User: My target is a FERM domain-containing protein from Filarioidea, possibly just one domain of it: MQQHNVNQIDARAYFLEILEKWPNFGTTFFFVHNVVDGNEQTGECLLAVNKHGIKVITVKDREEILKIALTEIISTNRYSTQQGVFLDIKVGNQYRNRNITICTEQGTEISRLLGQYIYVDSENRAFITGIEQQELRI

My starting design is a 63-residue minibinder: NREIIKKAERAYDAYAAEQQRLFRRSLEKNGVKSKAPEELARDILEGEKKEFLKEVEEFLRKQ

Modelled complex:
């Protein structure tokens, strides 16, 4: 276990305070073997996950092919077949949805991380809504 | 405010290094031998560093 430098501890605390305002903080990257979205299938991708949602970027062409807001994620479902390990992400709203299938060994980690962000986001929206309702009564 | 920006930069660099370390382990677990995915992740983190520091500067200006 490495000892923490006091300057690193101070910078970390200050960094966290600034990051409450930074929209892209906490991006985690996952390798995925391929992504299927309807009739479109890609090769190897980088899956970027943060508090705002998911981006899918192809390795070969470095093209962002998907951008999914956290609020568009309805559910995830992990499963295994003889062909590999998969994560289905249901995206949409109460009227329309679609599934995106991701081939990855890290489906559990991705699903847990998304669940944590969705929970935190729902708490933040409830708090902001409460403040707005209070101000309107004034 | 130059000291605050320097602290934010050091914190970002530590964060980025950890993300690259974790991603490298992810590549190893998935049997990836090419360097292209790791280079992509590095380049994304470098681009986001510039945006992060710019937003830190704007945040400080509004204080």

How does it sit?

Advisor: Two helices lie against the target. Near their connecting loop, binder F23, L27, L40 and I44 cover a hydrophobic patch around target strand residues F29, F31 and L46. Further along, binder Y15 hydrogen-bonds to the target's T27 backbone, and binder Y12 and F52 meet target W22. All structures and binding effects here are computed estimates that only experiments could confirm.

User: With that as the template, what do the mutations Y12->F and F52->G do?

Advisor: Both original rings touch target W22, and F52 also meets target F15 and L19. The pair is predicted to be harmless. Glycine keeps little contact, but binder F12 adds target F25 and binder L53 reaches W22, which may compensate. The template stays.

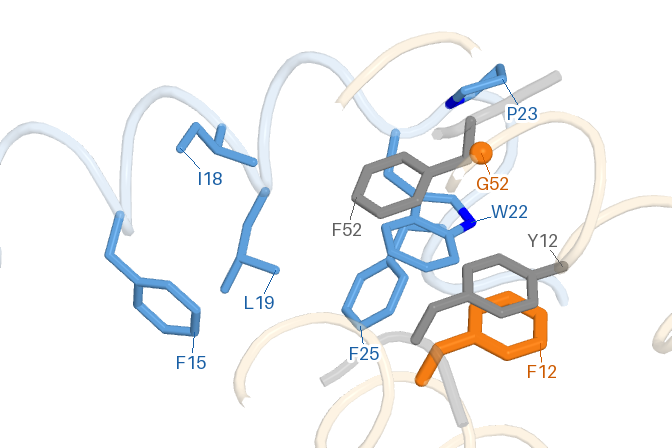
Y12->F and F52->G near target W22 and F25, with old side chains gray, new ones orange and target residues blue. The close-ups each come from a single predicted structure, whose polar contacts are dashed; a bond that most other predictions lack is treated as absent in the text.

User: What about F23->K, E48->D and E55->Y?

Advisor: F23 rests against target F29, F30, F31 and L46, while both glutamates graze target W22. This mutant comes out far behind in the prediction. D48 hydrogen-bonds to target N24 and Y55 meets target I18, but K23 only brushes F29. Trading a ring for a charge on that hydrophobic patch probably outweighs the gains.

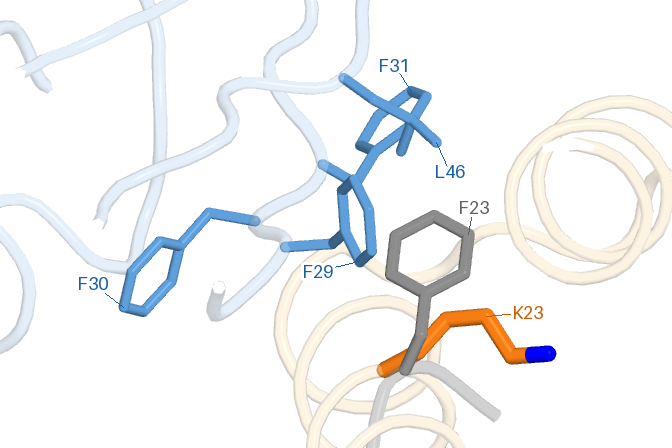
F23->K beside target F29, F30, F31 and L46.

User: And L45->I, F52->H and E55->R?

Advisor: L45 touches target F29, F52 covers target F15, L19 and W22, and E55 skims W22. The score is about level, so the template stands. I45 retains F29, H52 merely grazes L19, and R55 has no stable partner. The phenylalanine at 52 looks dispensable.

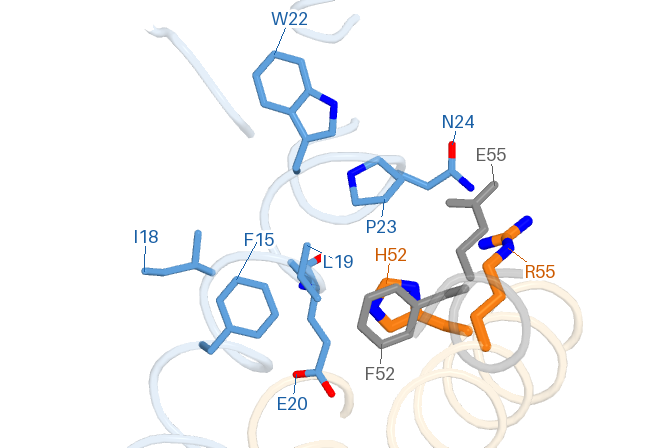
F52->H and E55->R near target F15, L19 and W22.

User: How do A16->I, E48->M and F52->G fare?

Advisor: A16 has no lasting contact, E48 brushes target W22 and T27, and F52 lies on target F15, L19 and W22. The mutant comes out even in the prediction and is not kept. I16 stays unengaged, while M48 settles against target N24, perhaps offsetting the missing ring.

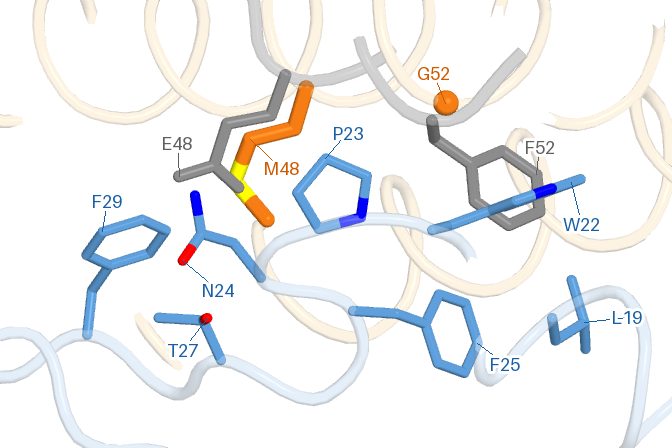
E48->M and F52->G near target L19, W22 and N24.

User: What happens with Q19->N, L27->Y and E48->S?

Advisor: Q19 and E48 lightly touch the target around T27, and L27 leans on target F31. The result is inferior by the score. N19 gains a hydrogen bond to the T27 backbone and Y27 keeps F31, but S48 disengages and binder N30 loses target E105. These contacts don't identify a culprit.

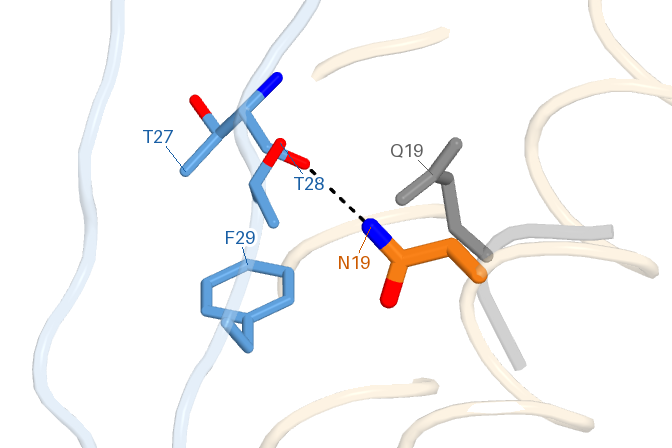
Q19->N beside target T27, T28 and F29.

User: Suppose the mutations are P37->M and A41->F.

Advisor: P37 sits against target F31 and V59, and A41 against target F29. Together they are predicted to be very harmful. Both replacements keep those partners, yet binder F23 loses target F30 and binder L45 loses F29. The added bulk may crowd neighboring side chains.

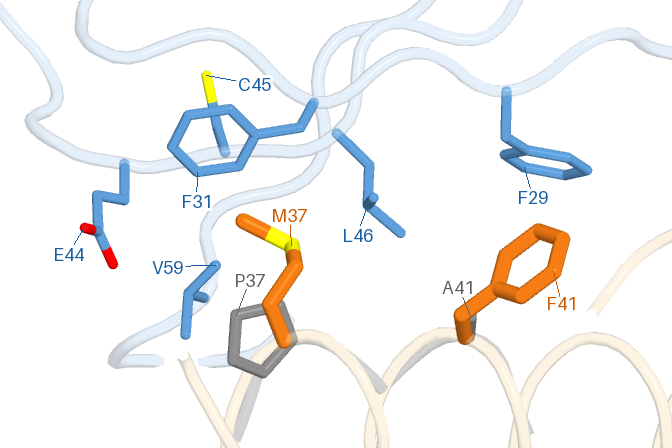
P37->M and A41->F near target F29, F31 and V59.

User: What of I4->A, L27->R and V56->A?

Advisor: The original residues contact target Y14, F31 and I18, respectively. This mutant is far inferior by the score. Neither alanine holds a contact, R27 hardly reaches F31, and binder I44 loses target F29. Thinning hydrophobic contact in several places is the likely cost.

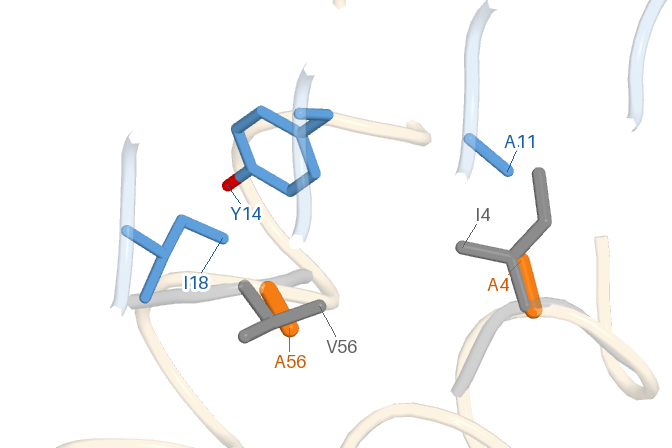
I4->A and V56->A near target Y14 and I18, with the old binder laid onto the new pose.

User: And K6->R with E55->A?

Advisor: K6 has no steady partner, and E55 only skims target W22. These are predicted to be harmless, leaving the template unchanged. R6 remains free and A55 rests on W22, suggesting that the glutamate's charge contributes little.

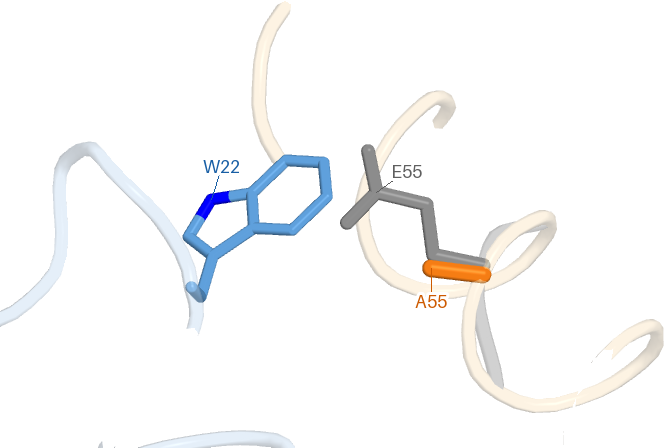
E55->A beside target W22, with the old binder overlaid on the new pose.

User: What does K29->A do alone?

Advisor: Binder K29 makes no sustained target contact. The mutation is predicted to be helpful, and this mutant becomes the template. A29 fits against target Q106, plausibly because a small, helix-favoring residue suits this spot better than a long, flexible, charged one.

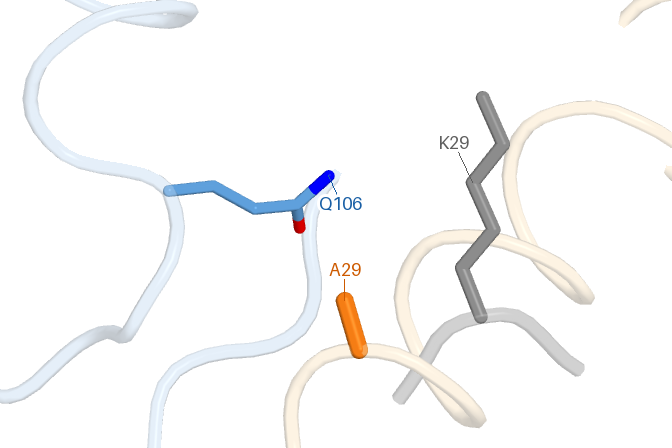
K29->A beside target Q106.

User: From there, what about F52->G, E55->F and F59->T?

Advisor: In this template, F52 touches target L19 and W22, E55 touches W22, and F59 spans target A11, Y14 and I18. The mutant comes out behind in the prediction. G52 barely reaches W22, F55 finds target K21, and T59 retains only I18. Since G52 is tolerated in earlier mutants, the changes at 59 or 55 are likelier causes.

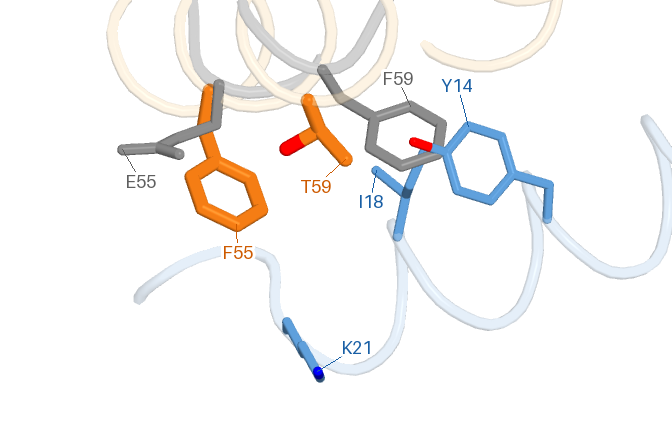
F59->T and E55->F near target Y14, I18 and K21, with the old binder overlaid on the new pose.

User: How about A8->K, L40->K and Q63->K?

Advisor: A8 meets target F15, L40 nestles among target L46, I57, V59 and R62, and Q63 has no regular contact. The set is predicted to be severely harmful. The binder cannot be placed reliably, so its new contacts are unknown. Burying charge at 8 or 40 is a plausible cause.

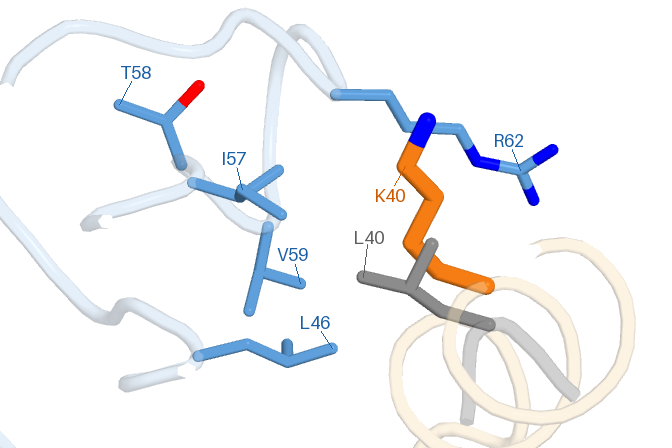
L40->K near target L46, I57, V59 and R62.

User: What follows from Q19->S and A41->L?

Advisor: Q19 grazes target T27 and T28, and A41 now just brushes target L46. This mutant comes out ahead in the prediction and becomes the template. S19 remains peripheral, while L41 presses on target F29 and L46. Leucine may fill space without the crowding suspected for phenylalanine, though neither mutation is tested alone.

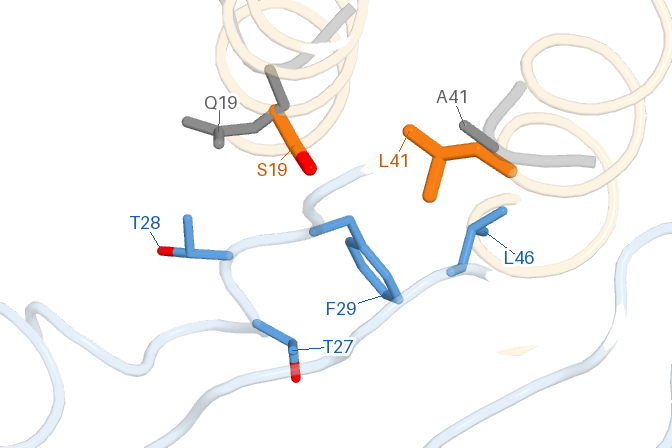
A41->L and Q19->S near target T27, F29 and L46.

User: And S34->D, E48->M and F52->G?

Advisor: Here S34 and E48 lack stable contacts, while F52 touches target L19 and F25. The mutant is superior by the score, so all three enter the template. M48 lies against target N24 and makes a backbone hydrogen bond to target W22. G52 touches little, binder E51 gains target P23, and D34 sits near the like-charged target E44. The helix may settle better along the target loop, but M48 and G52 give no gain in an earlier mutant, so the cause is uncertain.

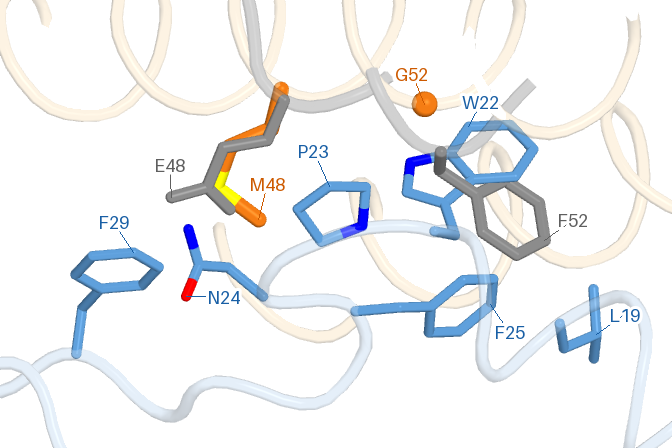
E48->M and F52->G near target W22, P23 and N24.

User: What do Y15->L and F23->L do?

Advisor: Y15 lies along target F25, G26 and T27, hydrogen-bonding to the T27 backbone, and F23 covers target F29, F30, F31 and L46. The prediction puts this mutant far behind. L15 keeps only F25 and loses the hydrogen bond, while L23 keeps only F31 and L46. Leucine apparently lacks the reach needed at one or both sites.

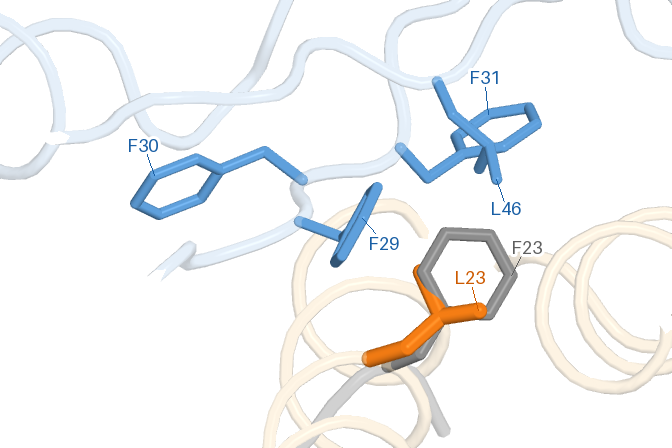
F23->L beside target F29, F30, F31 and L46.

User: And F23->K with Q63->E?

Advisor: F23 occupies that same patch, and Q63 skims target Y14. By the score, the pair is greatly inferior. Binder E63 rests on Y14, but K23 gives up target F29 and F30. Every mutant replacing F23 fares badly, which suggests its ring matters, although each carries other mutations.

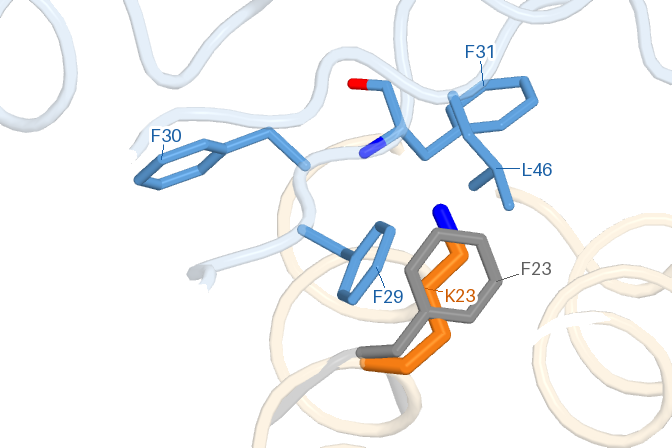
F23->K among target F29, F30, F31 and L46.

User: What about Y12->Q, E51->R and L53->I?

Advisor: Y12 contacts target W22 and F25, E51 meets target P23, and L53 also touches W22. This combination is predicted to be strongly harmful. R51 forms a salt bridge with target E63, but Q12 loses F25, I53 disengages, and the pose shifts, with binder Y15 no longer lying on target G26 and T27. Looser packing around W22 or the pull of the new salt bridge could be responsible.

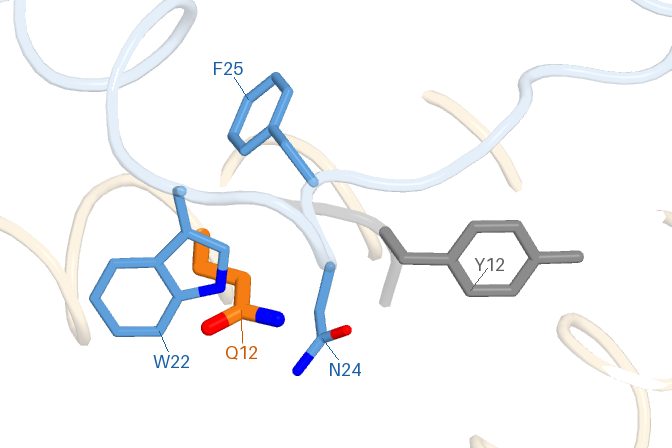
Y12->Q near target W22, N24 and F25, with the old binder overlaid on the new pose.

User: Which design is best overall?

Advisor: The template carrying Q19->S, K29->A, S34->D, A41->L, E48->M and F52->G comes out far ahead of the start in the prediction, with a confidently modelled interface. Its sequence is: NREIIKKAERAYDAYAAESQRLFRRSLEANGVKDKAPEELLRDILEGMKKEGLKEVEEFLRKQ

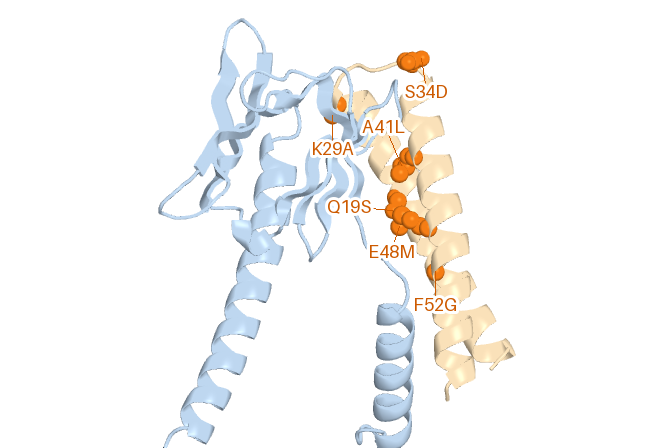
The final complex, with the target pale blue, the binder pale orange and side chains differing from the start as orange spheres.

User: So what does this target want from a binder?

Advisor: The predictions favor hydrophobic cover over target F29, F31 and L46, with phenylalanine at binder position 23 and leucines at 27, 40 and 41. Polar contacts border that patch: binder S26 and N30 hydrogen-bond to target Q106, and binder D43 pairs with target R62. Alanine at binder 29 is the only gain traced to a single mutation.

Along the target loop from W22 to T27, they favor tyrosines at binder 12 and 15 and accommodate methionine at 48 with glycine at 52. Hydrophobic binder residues at 56 and 59 cover target I18.

They disfavor mutants that put positive charge at binder 8, 23, 27 or 40, combine bulky residues at 37 and 41, or trim side chains at 4, 15, 23, 56 or 59. Those warnings come from combined mutations, so each position's share remains an inference.